The target is an anti-sigma factor antagonist from Sporosarcina.

Target sequence: MADIEILDNGILVATLRGELDNHKANRIRTQISASIFTGQVRAVIWNLEGLGFMDSAGIGLILGRMRDLAPTGGETLILNPSTTMEKIFNFSGLGPNIRHCTVDMAIGEIGGVLHEQ

Starting minibinder: SSDDYSAVFSGFREIYEKNGPGFDMREYIEEFLKEIAEDPEEFDRYFDMLMDLYEEFEEELEKEAA

Structure prediction before any mutation:
């Protein structure tokens, strides 16, 4: 199950639960890519607290959206991966993007003043 | 551009550059996962994932060489 929400200031929050397979990754990829290319989304937060596993398609989903954001300098944060998945992300070069915090705290890190509520 | 996924695959690139041609990345991934996987099922699933990522990395290396 994946929930996608675009917030004020163009922050997109993708909440992933259970396991992320290729079919779910493809649907999410299409939706998020469109929002980035139209200028609607300027940053992406991946909330992985409820995610038990993702395959290479899931890693590719995250990397591809980071690439989509690169022309505008958009940020990517990865929240609360499992211990094993965090080590995989570190191996994959995503360590600097990892945070252990709430979604609201991550929004505040990216947006600044908008996180007061 | 050649720097998009190369920066994100820094782990594979570092190992590749340090050890050179002929290094057994499959065996390296096996040893890495023996240290972090909690059981054989988790080992198998993440082994498949990391081998898929390594295949993507190799494709990027081939594009850089072309």
């Amino acid at each position: 199950m994946a929930d996608i929400e675009i917030l004020d200031n163009g922050i997109l929050v993708a909440t992933l639960r259970g396991e992320l397979d290729n079919h779910k990754a493809n649907r999410i990829r299409t939706q998020i890519s469109a929002s980035i290319f139209t200028g609607q989304v300027r940053a992406v937060i991946w909330n992985l607290e409820g995610l038990g596993f993702m395959d290479s398609a899931g890693i590719g989903l995250i990397l591809g959206r980071m690439r989509d954001l690169a022309p505008t300098g958009g940020e990517t944060l990865i929240l609360n991966p499992s211990t094993t998945m965090e080590k995989i992300f570190n191996f994959s070069g995503l360590g600097p993007n990892i945070r252990h915090c709430t979604v609201d705290m991550a929004i505040g890190e990216i947006g600044g003043v908008l996180h007061e509520q | 551009s050649s720097d998009d996924y190369s920066a994100v695959f820094s782990g594979f690139r570092e190992i590749y550059e340090k050890n050179g041609p002929g290094f057994d990345m499959r065996e390296y991934i096996e040893e890495f996962l023996k240290e972090i996987a909690e059981d054989p099922e988790e080992f198998d699933r993440y082994f498949d994932m990391l081998m898929d990522l390594y295949e993507e990395f190799e494709e990027e290396l081939e594009k850089e060489a072309a």

Every structure and binding effect described here is a computed prediction, and none has been measured.

How does the D3->G variant bind the target compared with the starting design?

Prediction: It binds about as well. Binder position 3 lies in a loop and makes no steady contact as either aspartate or glycine, so the interface apparently has little to lose. The starting design remains the best so far.

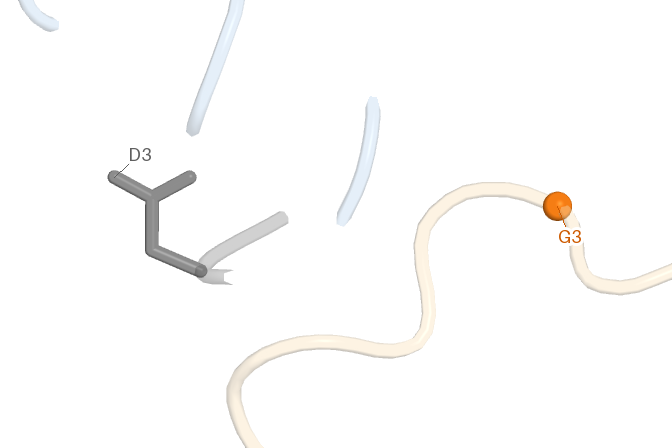
D3->G, with no target residue near enough to draw; in the close-ups, old side chains are gray, new ones orange and target residues blue. Dashes in these pictures mark polar contacts in a single prediction; the text follows the consensus of the predictions, so the two can differ.

Is the V8->F + R45->L + D52->P + L53->W variant worse at binding than the best design so far?

Prediction: Yes, far worse, with no reliable bound structure. Before the changes, binder V8 rests against target L63, binder R45 pairs with target E19 and lies on F53, and binder D52 and L53 sit by target S56. Losing a salt bridge or putting proline into helix 3 could each do harm, but no single change can be blamed. The set is dropped.

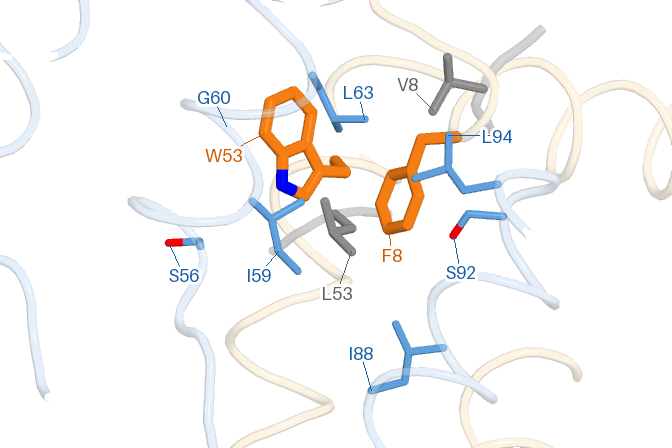
V8->F and L53->W, with target residues including S56, I59, L63 and I88.

Does binding to the target drop with M49->Y?

Prediction: Yes, it drops steeply. M49, in binder helix 3, nestles among target D55, S56, I59 and I88, whereas the tyrosine variant cannot be placed with confidence. A slender, flexible methionine probably fits a space that a rigid ring does not. M49 stays.

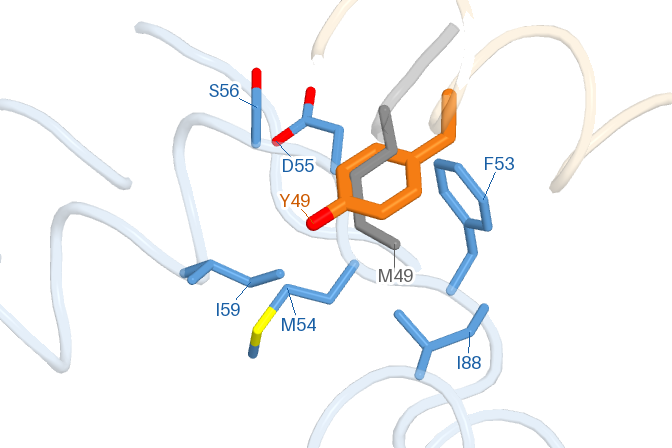
M49->Y, with target residues including D55, S56, I59 and I88.

Does Y46->L improve binding, or is it a liability?

Prediction: It is a serious liability. Y46, also in binder helix 3, lies against target F53, T84 and I88, and with leucine the binding arrangement becomes uncertain. Leucine is hydrophobic, but presumably lacks the reach and shape of tyrosine, which is kept.

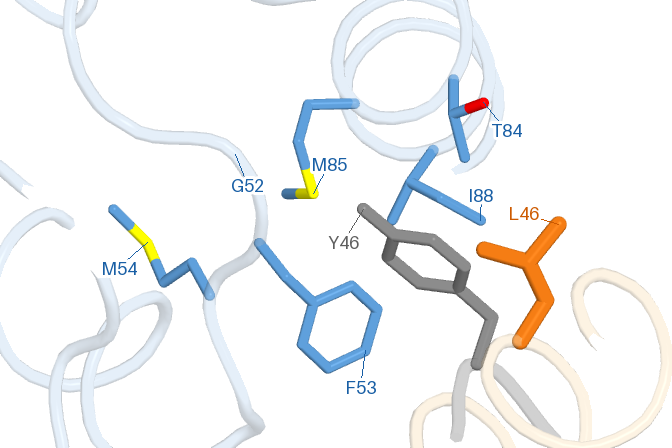
Y46->L, with target residues including F53, T84 and I88.

How does the D4->N variant bind compared with the best design so far?

Prediction: It binds much the same. D4, in binder helix 1, lies against target R67 and forms a salt bridge with it; asparagine offers a hydrogen bond instead. The negative charge seems dispensable, but nothing is gained and D4 stays.

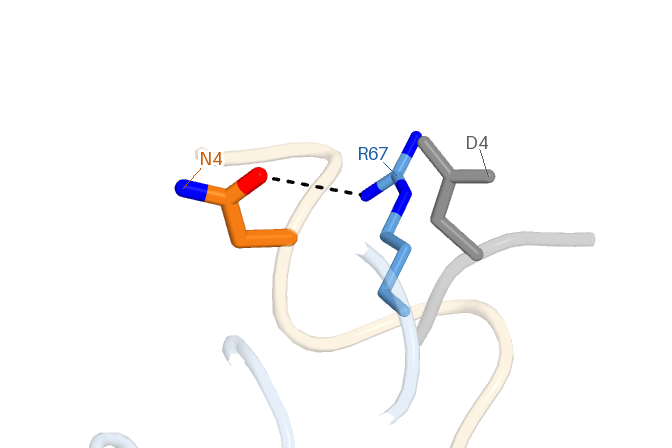
D4->N beside target R67.

Is the D4->G + Y5->F + D52->E + L53->D variant worse at binding?

Prediction: Yes, it is worse, and its position on the target is unclear. Glycine removes the binder side chain that pairs with target R67, and aspartate replaces the leucine resting on target S56. Binder Y5 only grazes target G60 and L63 beforehand, as binder D52 does S56. Their effects cannot be separated, and none is kept.

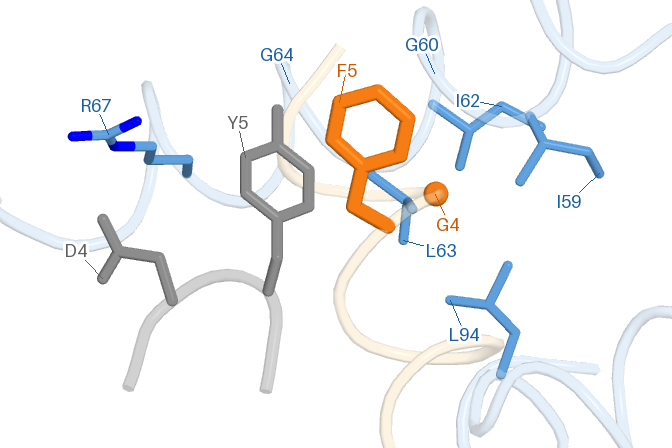
D4->G and Y5->F laid onto the earlier pose, with target residues including G60, L63 and R67.

Does binding drop with I36->Y?

Prediction: No, it holds steady. I36, in binder helix 2, touches target T84, K87 and I88; tyrosine touches only T84 but also hydrogen-bonds to it. Binder F32 and E35 gain polar contacts with target K87, and E35 with T84, while binder E42 loses T84 and binder M49 loses I88. Gains and losses seem to cancel, and I36 stays.

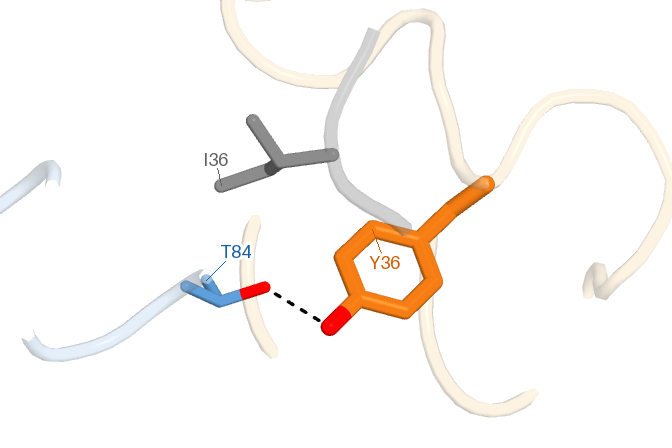
I36->Y beside target T84.

Does M49->N improve binding, or is it a liability?

Prediction: It is a major liability, leaving no dependable model of the complex. Asparagine is short and polar, probably a poor substitute for methionine against target I59 and I88. Together with the tyrosine result, this suggests that both shape and hydrophobicity matter at binder position 49. M49 is retained.

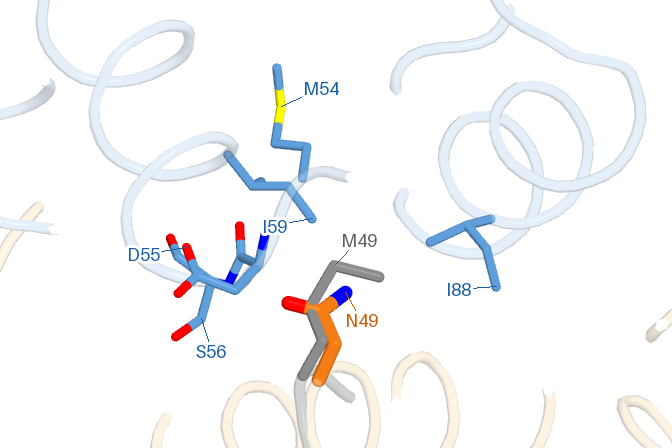
M49->N, with target residues including S56, I59 and I88.

How does the F32->Q variant bind compared with the best design so far?

Prediction: It binds more weakly, with no well-defined placement. F32, in binder helix 2, only brushes target K87, I88 and F91, so its contacts hardly explain the loss. The ring may help hold the binder's helices together, and it stays.

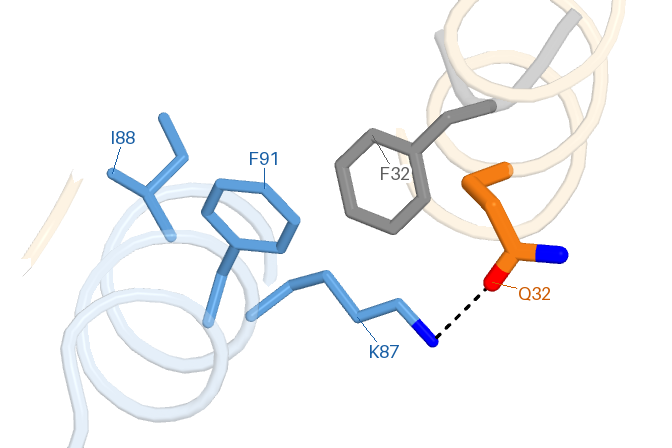
F32->Q, with target K87, I88 and F91.

Is the S10->N variant worse at binding?

Prediction: No, it is about equivalent. Neither side chain at this position in binder helix 1 touches the target steadily. Hydrogen bonds appear from binder S1 to target D68 and from the binder S2 backbone to target R65, without evident benefit. The change is set aside.

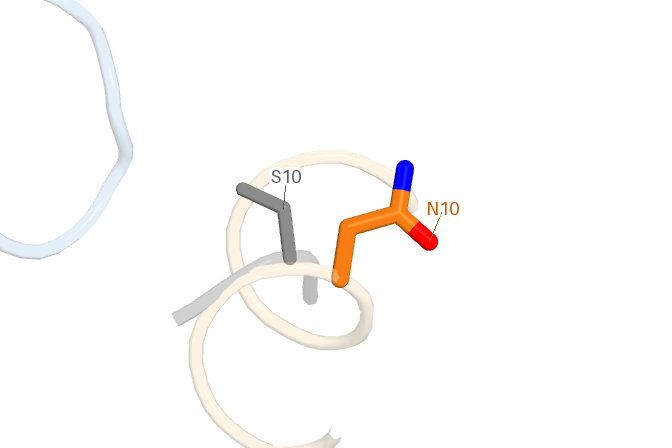
S10->N, with no target residue near enough to draw.

Does binding drop with F12->W?

Prediction: No, it holds steady. Either ring, projecting from binder helix 1, lies against target F91, although with tryptophan binder I15 loses its own contact with F91. The larger ring seems tolerated without adding anything, so F12 stays.

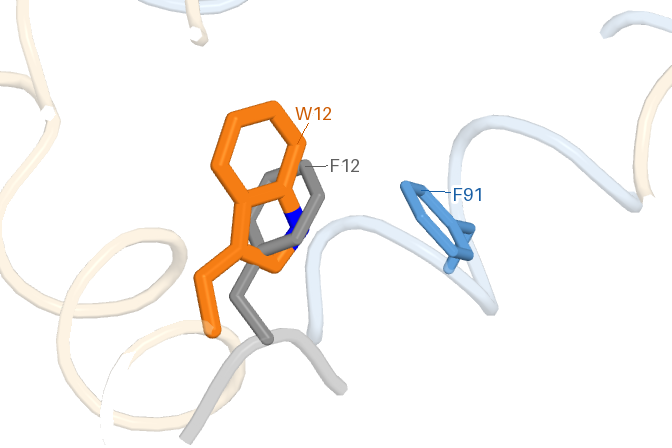
F12->W beside target F91.

Does R45->M + M49->L + L50->I + L53->Q improve binding, or is it a liability?

Prediction: It is a liability, and no trustworthy complex emerges. All these changes lie in binder helix 3. They remove the charge facing target E19, reshape the side chains at target I59, I88 and F91, and put a polar group by target S56. Position 49 is already a suspect, but the cause is not isolated. The set is discarded.

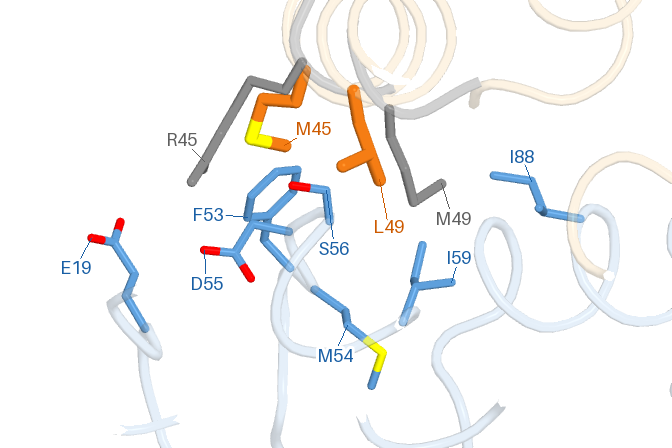
M49->L and R45->M, with target residues including E19, F53, I59 and I88.

How does the L53->S variant bind compared with the best design so far?

Prediction: It binds about equally well. The binder's leucine rests on target S56, which serine scarcely reaches. Binder D4 also loses target R67, and binder M49 loses target I88. Why these losses cost so little is unclear, but position 53 apparently does not need a large hydrophobic side chain. The starting design still stands.

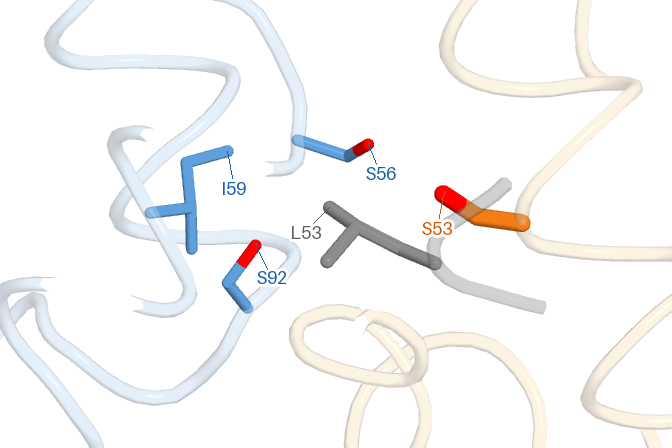
L53->S, with target S56, I59 and S92.

Is the V8->F variant worse at binding?

Prediction: No, it is better. From binder helix 1, valine touches only target L63, whereas phenylalanine reaches I59, I88, F91 and S92. The ring probably fills a largely hydrophobic hollow that valine leaves open. Its earlier failure in combination therefore likely stems from the accompanying changes. This variant becomes the best design so far.

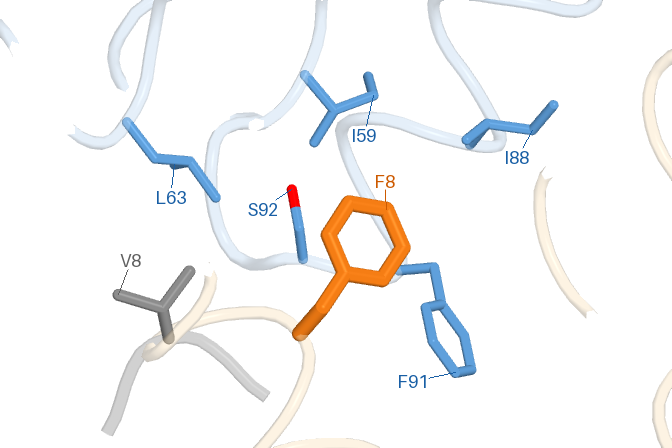
V8->F, with target I59, L63, I88, F91 and S92.

Does binding drop when Y46->F is added to that design?

Prediction: Yes, it drops. Phenylalanine keeps the tyrosine's contacts with target F53, T84 and I88 and even adds M85, so the contacts do not explain the result. With leucine also faring badly, the binder seems to need both ring and hydroxyl here, although no steady hydrogen bond from that hydroxyl to the target is seen. Y46 stays.

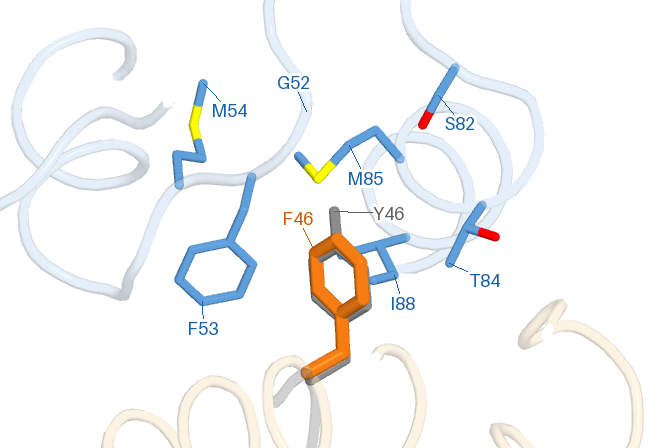
Y46->F, with target residues including F53, T84, M85 and I88.

Does G11->K improve binding, or is it a liability?

Prediction: It improves binding. Glycine in binder helix 1 makes no steady contact, while lysine lies against target F91. Its long carbon chain can cover the ring, and it may also steady the helix. Nearby, binder D4 gains a backbone hydrogen bond with target G60 and contact with L63, the binder S2 backbone bonds to target R65, and binder A7 slips off L63. K11 joins F8 in the best design so far.

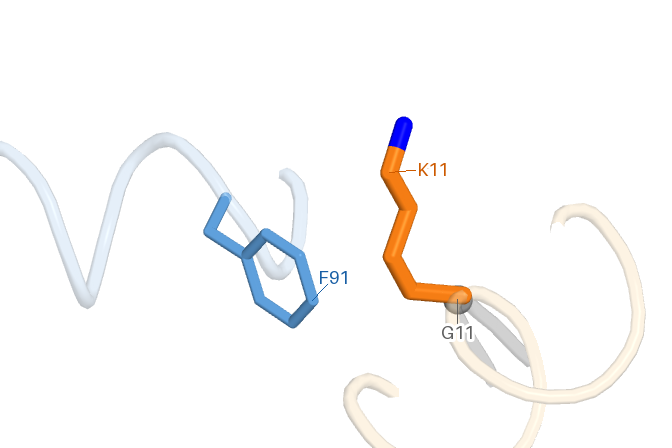
G11->K beside target F91.

How does the E30->K variant bind compared with the best design so far?

Prediction: It binds much as before. Position 30, in binder helix 2, has no lasting contact with the target under either charge, which is probably why the reversal matters so little. This variant is not taken forward.

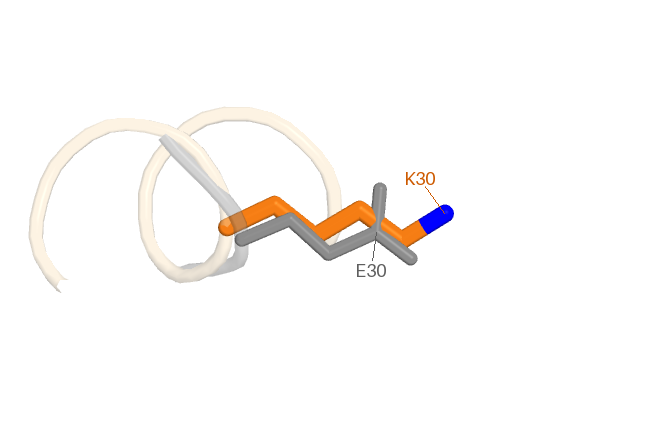
E30->K, with no target residue near enough to draw.

Is the D3->G + Y5->K + A7->P + E30->K variant worse at binding?

Prediction: No, it is better. Binder A7 merely grazes target L63 and S92, whereas proline sits against both and reaches L94. Proline is compact, nonpolar and often tolerated near the start of a helix, as here.

The other changes add no firm contacts. Binder D3, which by now touches target G60 and forms a salt bridge with R29, becomes a glycine that just brushes target R67. Binder Y5 touches target S56, I59 and G60 and hydrogen-bonds to the S56 backbone; lysine keeps only G60. Position 30 stays out of contact, and the contacts that binder S2 and D4 gained with G11->K disappear.

D3->G and E30->K are each neutral alone, though the former on an earlier design. The proline is a plausible source of the gain, but no variant isolates it. All four changes enter the best design so far.

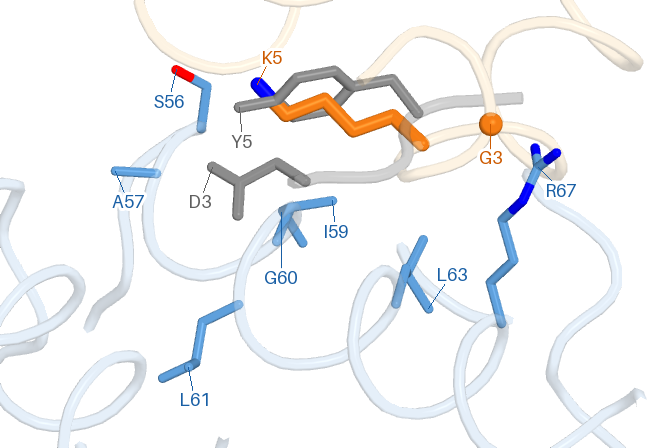
Y5->K and D3->G, with target residues including S56, I59, G60 and R67.

Does binding drop with K63->A?

Prediction: No, it holds steady. This position, late in binder helix 3, makes no steady contact as lysine or alanine. A hydrogen bond appears between the binder G3 backbone and target R67, with no clear benefit. K63 stays.

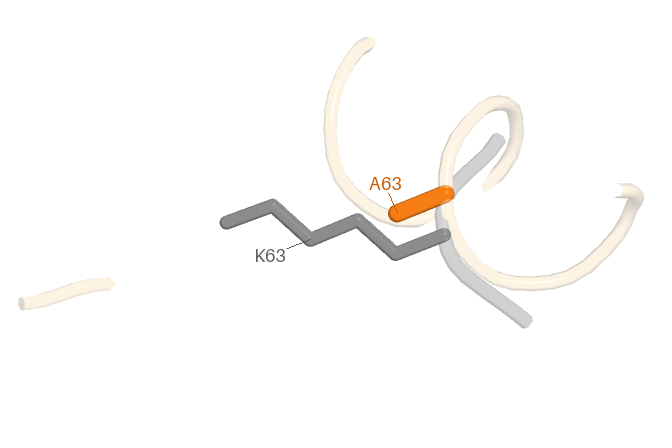
K63->A, with no target residue near enough to draw.

The best design overall carries D3->G + Y5->K + A7->P + V8->F + G11->K + E30->K. It is predicted to bind far better than the starting design, with a confidently modelled interface.

Final sequence: SSGDKSPFFSKFREIYEKNGPGFDMREYIKEFLKEIAEDPEEFDRYFDMLMDLYEEFEEELEKEAA

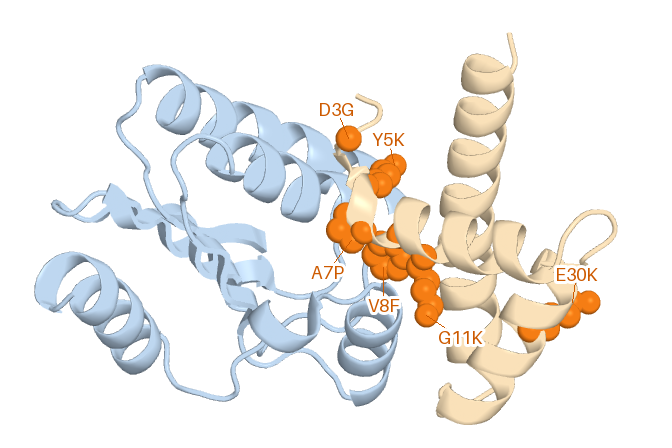
The final complex, with the target pale blue, the binder pale orange and side chains that differ from the start as orange spheres.

What, then, does this target want from a binder? The predictions favor close coverage of its hydrophobic surface around I59, L63, I88 and F91. In binder helix 1, they favor phenylalanine at position 8 to reach into that surface, and lysine over glycine at 11 to lie on target F91. Binder F12, I15, Y28 and F32 also gather around F91; position 12 accepts either ring tried, while 32 fares worse with glutamine. Proline at binder position 7 extends the coverage to target L94, though its support comes only from a combined change.

In binder helix 3, the predictions favor keeping tyrosine at 46, against target F53, T84 and I88, and methionine at 49, against target I59 and I88. They argue against leucine or even phenylalanine at 46, and against a bulky ring or short polar side chain at 49. Binder R45 pairs with target E19 and is prudent to keep, although it is never changed alone.

The edges are more forgiving. Binder positions 4, 36 and 53 each accept a substitution, and single changes at 3, 10, 30 and 63 make little difference. Extra polar contacts at the rim bring no consistent predicted gain, whereas changing several helix 3 residues together lowers predicted binding in every case tried.